# Mutating an antibody Fv against a single-stranded DNA-binding protein

The target is single-stranded DNA-binding protein from Burkholderiales.

Target sequence: MIDGLVAGRLYGEAERRTDRAGKAYSLAKVRASTAEGEVLFVNVIAFDDDLCASLHRLRDGDSVALSGSLNPRVWTDKQGNARPALDMVAHRLISMPISDAEQ

Starting Fv, numbered sequentially along each chain: VH: QVQLVQSGAEVKKPGASVKVSCKASGYDIGDHDTHWVRQAPGQGLEWIGEFLHLGSIINYNEKFKSKATMTVDTSTNTAYMELSSLRSEDTAVYYCASIPRYTAKEILQYWGQGTLVTVSS VL: DIQMTQSPSSLSASVGDRVTITCSASSSVTKLYWYQQKPGKAPKLLIYDASNLQSGVPSRFSGSGSGTDYTFTISSLQPEDIATYYCQQDHRSRWTFGQGTKVEIK

The predicted pose of the binder on its target:
Amino acid sequence: MIDGLVAGRLYGEAERRTDRAGKAYSLAKVRASTAEGEVLFVNVIAFDDDLCASLHRLRDGDSVALSGSLNPRVWTDKQGNARPALDMVAHRLISMPISDAEQ
Amino acid sequence: QVQLVQSGAEVKKPGASVKVSCKASGYDIGDHDTHWVRQAPGQGLEWIGEFLHLGSIINYNEKFKSKATMTVDTSTNTAYMELSSLRSEDTAVYYCASIPRYTAKEILQYWGQGTLVTVSS
Amino acid sequence: DIQMTQSPSSLSASVGDRVTITCSASSSVTKLYWYQQKPGKAPKLLIYDASNLQSGVPSRFSGSGSGTDYTFTISSLQPEDIATYYCQQDHRSRWTFGQGTKVEIK
């Protein structure tokens, strides 16, 4: 199990979903940059009700930091190129202080 | 080149079961979400369910939750849907569809060619 | 469940005509898609998220709308556009299709 933190910006809006048993979960994409400036989209799933509620208060472009279990992937894009990808099962939102200028 | 190839047509009697396969090539099935859709002769499209690989969630349309069982075998890169207790109303073409999870804004969908399942006495 | 109602159920038009199909949802939806299906073939996605044209789809196809009311337009009907067209919504992990609109050439 690889656990870690992803810090980035919410891409689009978190989607609220319901599984077969009626349990709510959320899907989100987080745009994150590597140290070398490459952009990755992290596909996030969240099951914790408080975490889901927090995700749904965020808007496109908001700063977000999430901790959870990470699963690295390699996928083939439309052009046939291998690309890195990252999946996360998020457990916690690690909030950043909102600056007065951003209010 | 992404491709989904489904198993061949099946003729079954009422009460029997059938297992339809959907083999993916050109991608790892774990990088996509898989959906199943049916279409009875001369009728519209009806969603059966999805296999959401992230978190391993299976969501069935309530109408089909006791009829259909969806599975994925990552080692053979193949999705399966088993239909049980077949009735004549289950006669339809069954499609698999695959949606990649890692694209940003662009939505890509790939569809299998369809599998005709005929249920007749 | 959200019900999707397409109008008309069928239509016949001449080459070059503007064709309009509507799709109404029983309650507000978040994602709306339009498909083309030719006989014996799987559905083909044309438009995603109400108005975004899929790559490789001719520009004569367009979509608009939000909430419960959506419109699909073929600006100049071509012979190869003979097909059945479906709207589809995706809300809370549940796909629902409209009943389809069959488009024919006079």

All structures and binding outcomes here are computed predictions, and none comes from an experiment.

## Candidate 1

Heavy Y102N and T103E change CDR-H3. The tyrosine lies against target N43, R73, W75, A85 and D87, hydrogen-bonding to D87, while the threonine contacts target K29 and W75.

The modelled interaction gets stronger, and this becomes the parent sequence. The asparagine hydrogen-bonds to target N43 and keeps W75, while the glutamate only grazes W75 and K78. These sparser contacts do not explain the gain.

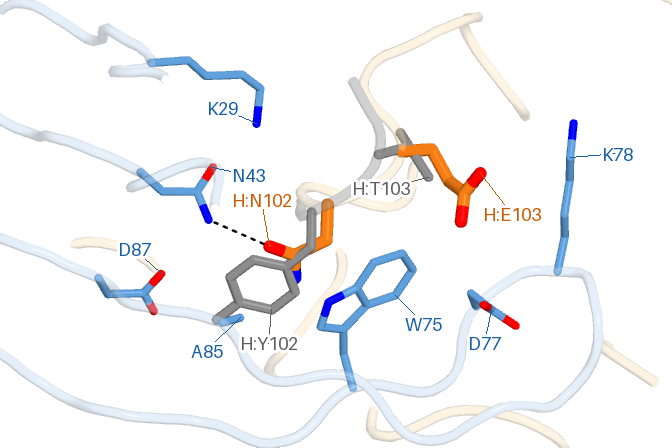
Heavy Y102N and T103E near target N43, W75 and D87, with old side chains gray, new ones orange and target residues blue. The close-ups each come from a single predicted structure, whose polar contacts are dashed; only those that persist from model to model count as bonds in the text.

## Candidate 2

Heavy G30D replaces a glycine near target R73, and heavy R101Y replaces an arginine that contacts target K29 and N43 and salt-bridges D87.

This candidate ranks worse. The aspartate pairs with target R73, but heavy D28 loses that bridge, and the tyrosine keeps only N43. One R73 bridge probably just substitutes for another, leaving the loss at D87 uncompensated.

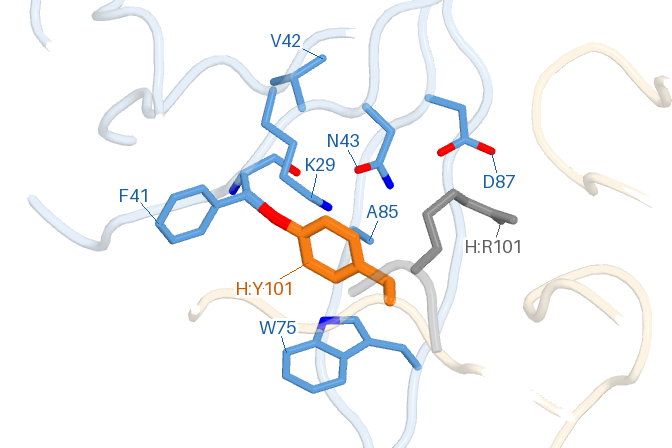
Heavy R101Y beside target K29, N43 and D87.

## Candidate 3

The mutations are heavy D28N and I58V with light R92I and S93Y. In the parent sequence, the aspartate bridges target R73, the isoleucine brushes R20, the arginine rests against R16, and the serine hydrogen-bonds to R17 and Y25.

The set underperforms in silico. The new light residues still reach target R17, but the serine's hydrogen bonds and both R73 salt bridges disappear, which plausibly accounts for the decline.

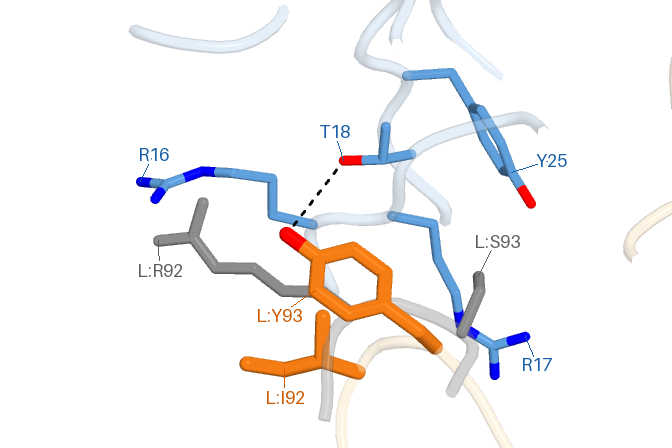
Light S93Y and R92I with target R16, R17, T18 and Y25.

## Candidate 4

Heavy D31L and R101L replace the salt-bridge partners of target R73 and D87. They come with heavy L54F, at a leucine against target N43, I45 and D87, and heavy I58V, near R20.

The result ranks far worse, and the Fv cannot be placed reliably. Removing two charge pairs while enlarging a contact residue may be too much, though the effects cannot be separated.

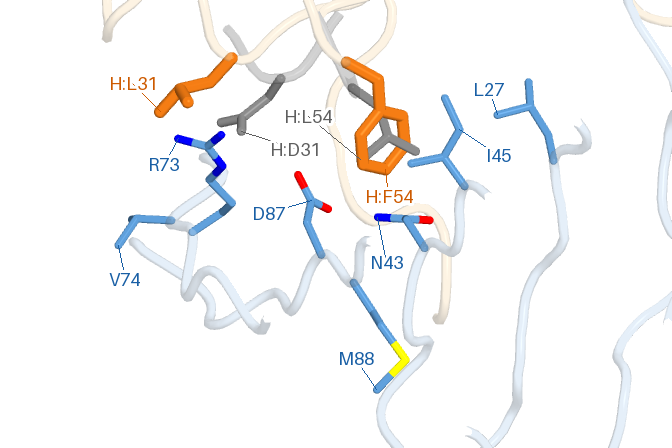
Heavy L54F and D31L with target N43, I45, R73 and D87.

## Candidate 5

Heavy A104R alters an alanine against target Y11 and F41. Light S93F removes the hydroxyl of the serine bonded to target R17 and Y25.

The modelled interaction weakens. The arginine merely skims target Y11, and the phenylalanine leans on E15 and R17 without hydrogen bonds. A charge probably suits the aromatic patch poorly, and a ring cannot replace the serine's polar contacts.

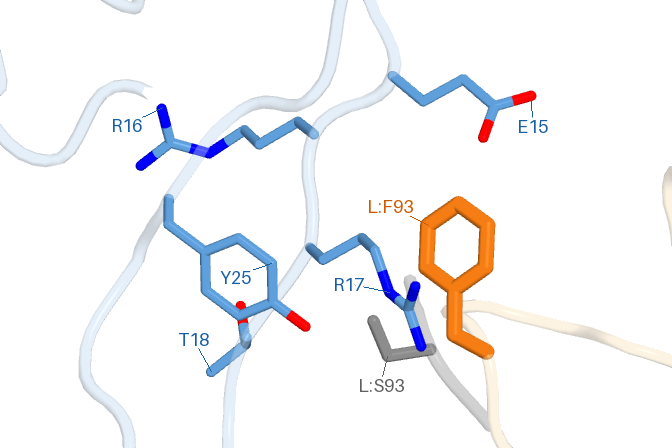
Light S93F among target E15, R17 and Y25.

## Candidate 6

Heavy L52P, L54F and N59Y accompany light D90S. The leucines cover target Y25, L27, N43, I45 and D87, the asparagine hydrogen-bonds to Y25, and the aspartate bridges R17.

This combination underperforms badly in silico, with no dependable binding geometry. Proline may distort CDR-H2, and phenylalanine at heavy 54, shared with candidate 4, may be too bulky.

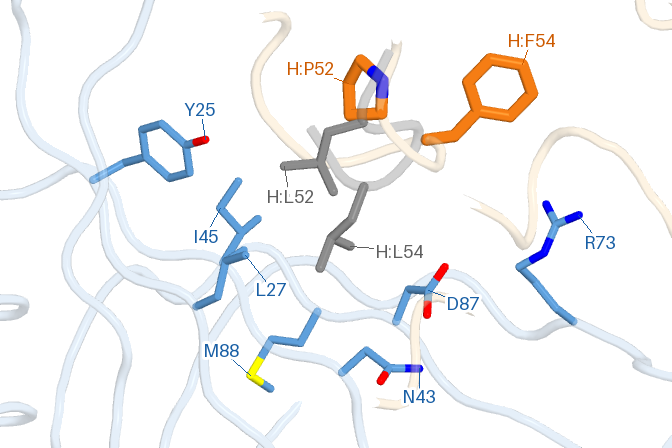
Heavy L54F and L52P, laid onto the parent's pose, near target Y25, L27 and I45.

## Candidate 7

Heavy I57L and I58F change isoleucines that respectively contact target Y25 and F47 and graze R20. Heavy N102T and E103R change the pair beside target N43, W75 and K78.

The candidate ranks far worse. The leucine loses target F47, the threonine loses the N43 hydrogen bond, and heavy D28 releases R73. An added arginine may also be unwelcome on this basic surface.

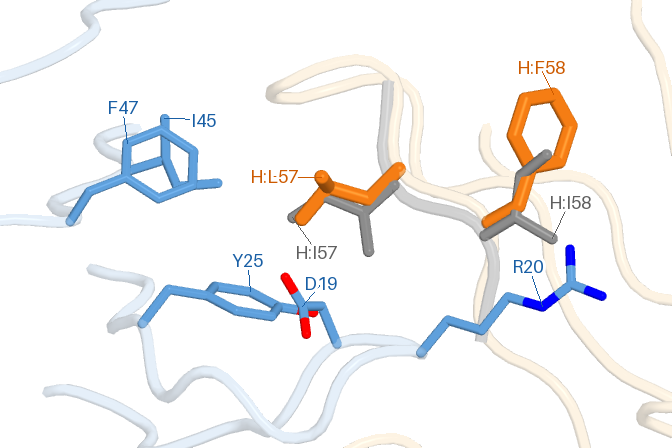
Heavy I57L and I58F near target R20, Y25 and F47.

## Candidate 8

Heavy N102Y and E103T restore the starting residues beside target W75. Heavy G26N changes a glycine without a stable contact, and heavy A104I enlarges the alanine against target Y11 and F41.

This outperforms the parent sequence in silico and replaces it. The tyrosine recovers its broad contacts and its bond to target D87, while heavy N26 brushes T76. Since the reversions undo an earlier gain, fuller hydrophobic packing by heavy I104 is a plausible cause, though it is not isolated.

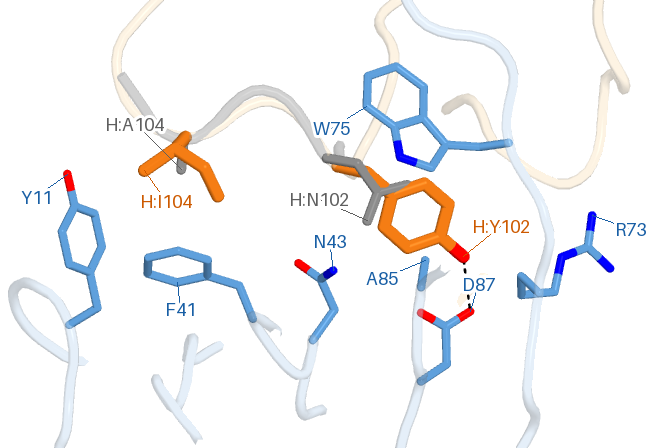
Heavy N102Y and A104I with target Y11, F41, W75 and D87.

## Candidate 9

Heavy G30Y, G55I and E106D join light R92D. The glycines lie near target R73 and the I45/F47 patch, the glutamate bridges K78, and the arginine skirts R16 to T18.

The modelled interaction gets much weaker. Both glycine replacements gain contacts, but heavy L52 loses target Y25 and L27, and heavy D106 makes no bridge. Crowding in CDR-H2 and an acid too short for target K78 are likely costs.

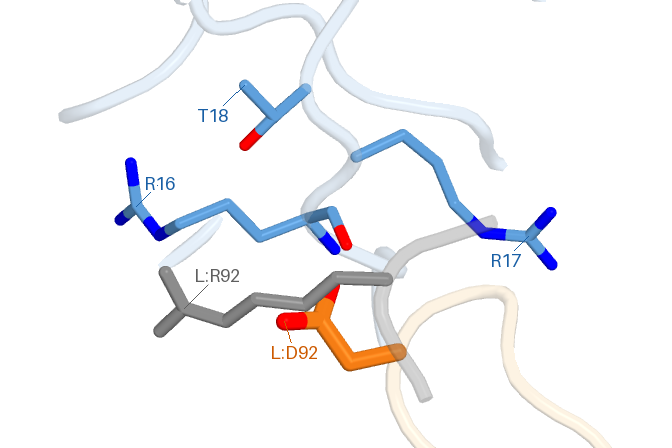
Light R92D beside target R16, R17 and T18.

## Candidate 10

Heavy P100D, R101I, Y102F and I104A rework CDR-H3. The proline grazes target W75, the arginine and tyrosine both engage D87, and the isoleucine covers Y11 and F41.

It ranks far worse, and the Fv shifts on the target. Both polar links to target D87 vanish, and the alanine scarcely reaches Y11, so the loop has probably lost several anchors together.

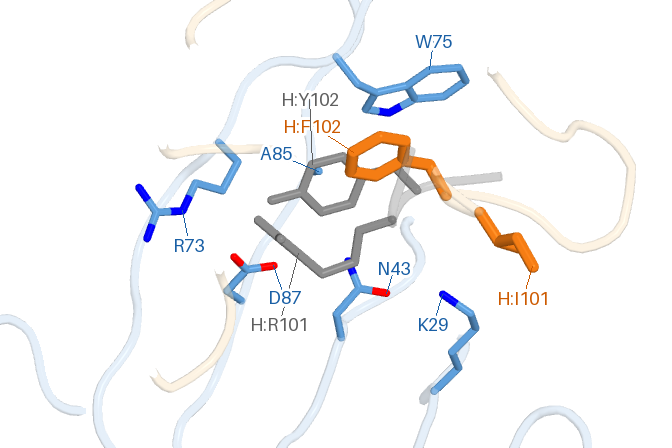
Heavy Y102F and R101I near target K29, W75 and D87.

## Candidate 11

Heavy L108Y changes a leucine resting on target K78. Light R92N changes an arginine only loosely touching target R16, R17 and T18.

The pair ranks better and is carried forward. The tyrosine keeps the contact with target K78 and hydrogen-bonds to its backbone, while the asparagine lies against R17 and bonds to the T18 backbone. Both bonds may help, as may removing a positive charge beside two arginines.

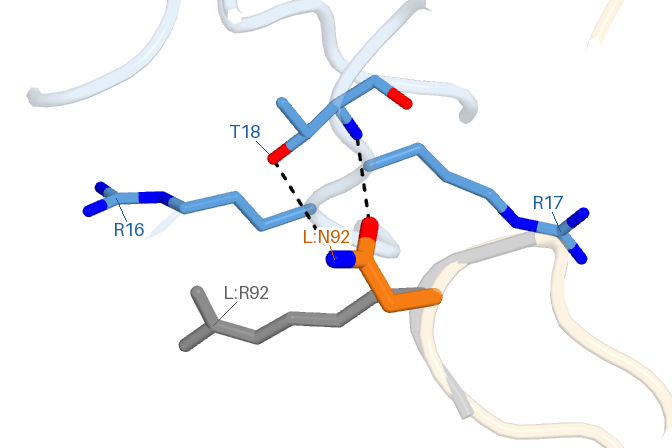
Light R92N beside target R16, R17 and T18.

## Candidate 12

Heavy Y102N replaces the tyrosine bonded to target D87, and heavy I104P replaces the isoleucine on target Y11 and F41.

In silico, this falls far below the parent sequence. The asparagine bonds to target N43, the proline retains only F41, and two polar links to K78 disappear. Because asparagine was acceptable in candidate 1, proline is the likelier culprit.

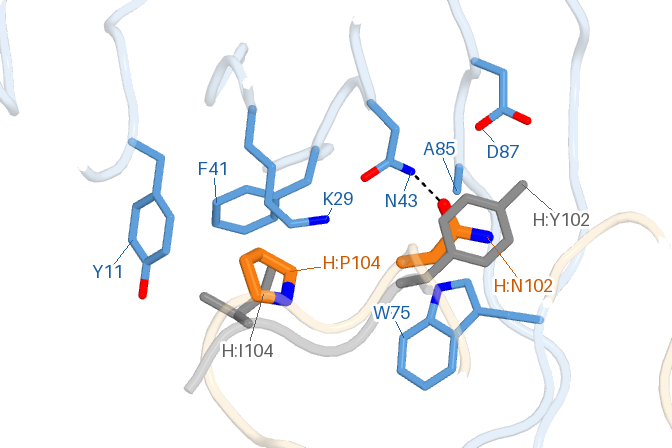
Heavy Y102N and I104P with target Y11, F41, N43 and W75.

## Candidate 13

Heavy I58T and K105S alter residues that only brush target R20 and Y11, respectively.

The ranking is essentially unchanged, so the parent sequence stays. Both replacements make the same glancing contacts, suggesting that these side chains contribute little.

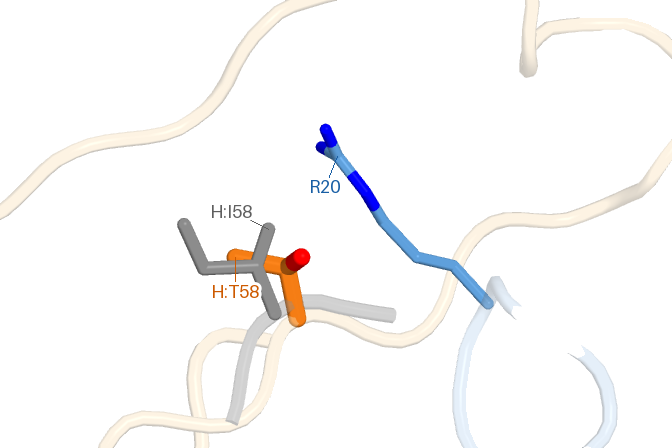
Heavy I58T beside target R20.

## Candidate 14

Heavy L54I moves the branch point of the leucine against target N43, I45 and D87. Heavy Y108S shortens the tyrosine holding target K78.

The modelled interaction weakens sharply. The isoleucine keeps its neighbours and adds target V44, whereas the serine makes no lasting contact. Losing the tyrosine seems the larger cost, although neither mutation is tested alone.

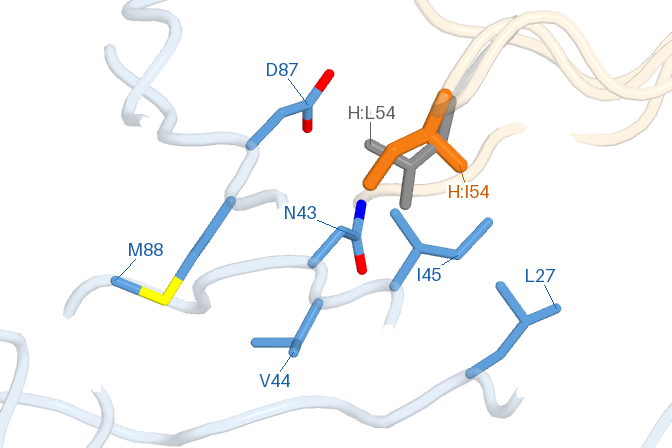
Heavy L54I among target N43, V44, I45 and D87.

## Candidate 15

Heavy Y27K, G55R and Y110K add positive charges at positions skimming target T76, I45/F47 and K78. Heavy L52I changes the leucine on target Y25 and L27.

The candidate ranks far worse and yields no trustworthy complex. Repulsion from this arginine- and lysine-rich site is a reasonable guess, but there are no contacts to confirm it.

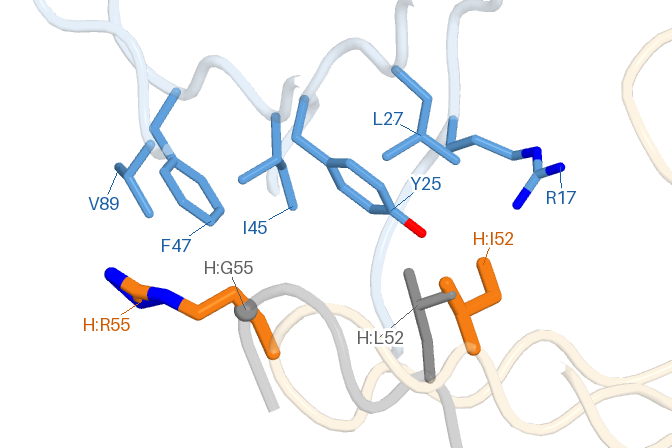
Heavy L52I and G55R with target Y25, L27, I45 and F47.

## Candidate 16

Heavy Y102N and T103E return in the current parent sequence, where the tyrosine spans target N43, R73, W75, A85 and D87 and the threonine touches W75.

The modelled interaction stays about level, and the pair is not kept. The asparagine again bonds to target N43, and both residues contact W75. The benefit in candidate 1 apparently depends on the surrounding sequence.

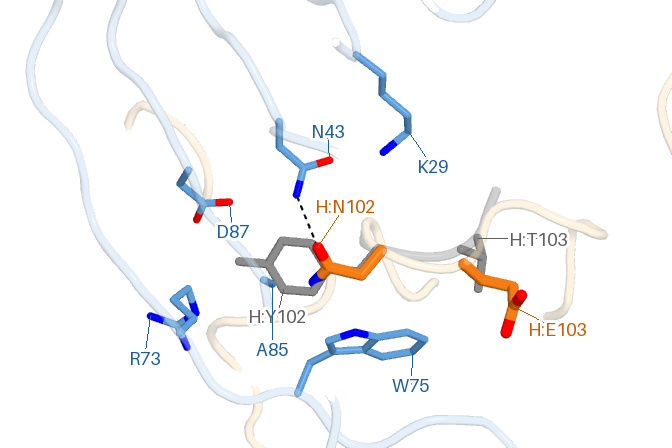
Heavy Y102N and T103E near target N43, W75 and D87.

## Candidate 17

Heavy I58T, at the fringe near target R20, is paired with heavy I104P, at the isoleucine covering target Y11 and F41.

This underperforms by a wide margin in silico. Proline still contacts both rings, so local packing does not explain the drop. Heavy I58T looked harmless in candidate 13, and both candidates with this proline fare badly, suggesting that it constrains CDR-H3 unfavorably.

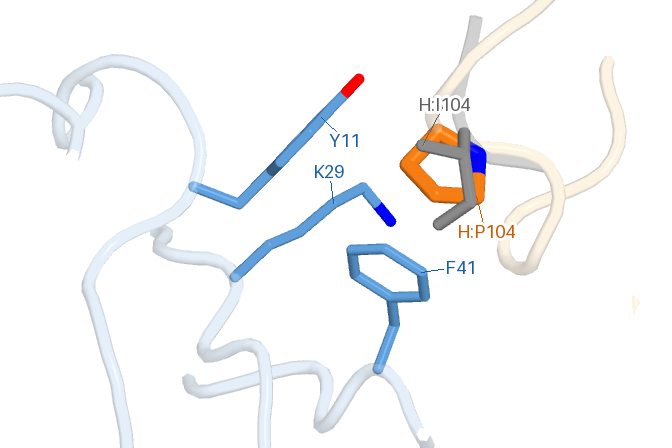
Heavy I104P with target Y11, K29 and F41.

## What the target wants from a binder

Candidate 11 is the best overall, differing from the start by heavy G26N, A104I and L108Y and light R92N. It ranks far better than the starting Fv, with moderate confidence in its predicted interface.

Final sequence: VH: QVQLVQSGAEVKKPGASVKVSCKASNYDIGDHDTHWVRQAPGQGLEWIGEFLHLGSIINYNEKFKSKATMTVDTSTNTAYMELSSLRSEDTAVYYCASIPRYTIKEIYQYWGQGTLVTVSS VL: DIQMTQSPSSLSASVGDRVTITCSASSSVTKLYWYQQKPGKAPKLLIYDASNLQSGVPSRFSGSGSGTDYTFTISSLQPEDIATYYCQQDHNSRWTFGQGTKVEIK

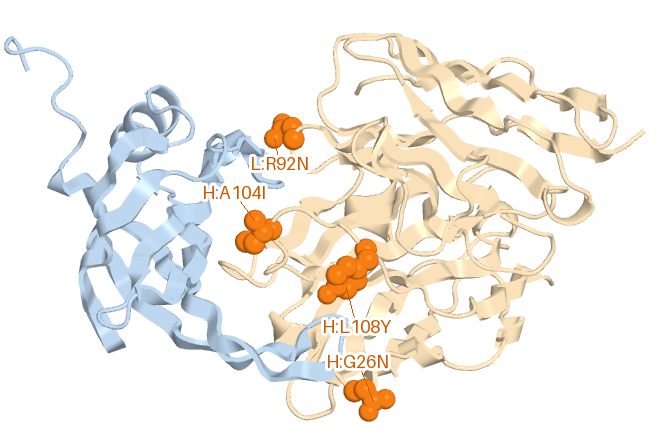
The final complex, with the target pale blue, the binder pale orange and side chains that differ from the start as orange spheres.

The predictions favor acids facing the target's basic residues: heavy D28 and D31 at R73, heavy E50 at R17, and heavy E106 at K78. Positive charge fits where it has a partner, as heavy R101 does in target D87 and light K31 in E15.

They also favor aliphatic side chains on the hydrophobic patches, with heavy L52, L54 and I57 across target Y25, L27, I45 and F47, and heavy I104 against Y11 and F41. Hydrogen-bonding residues complete the interface: heavy Y108 at the target K78 backbone, and small, neutral light N92 and S93 around target R17, T18 and Y25. Heavy 102 accepts tyrosine, or asparagine when paired with glutamate at heavy 103.

Although mutations were only tested in groups, the predictions argue against proline at heavy 104, extra bulk at heavy 54 and 55, aromatics at light 93, added positive charge, and giving up established salt bridges.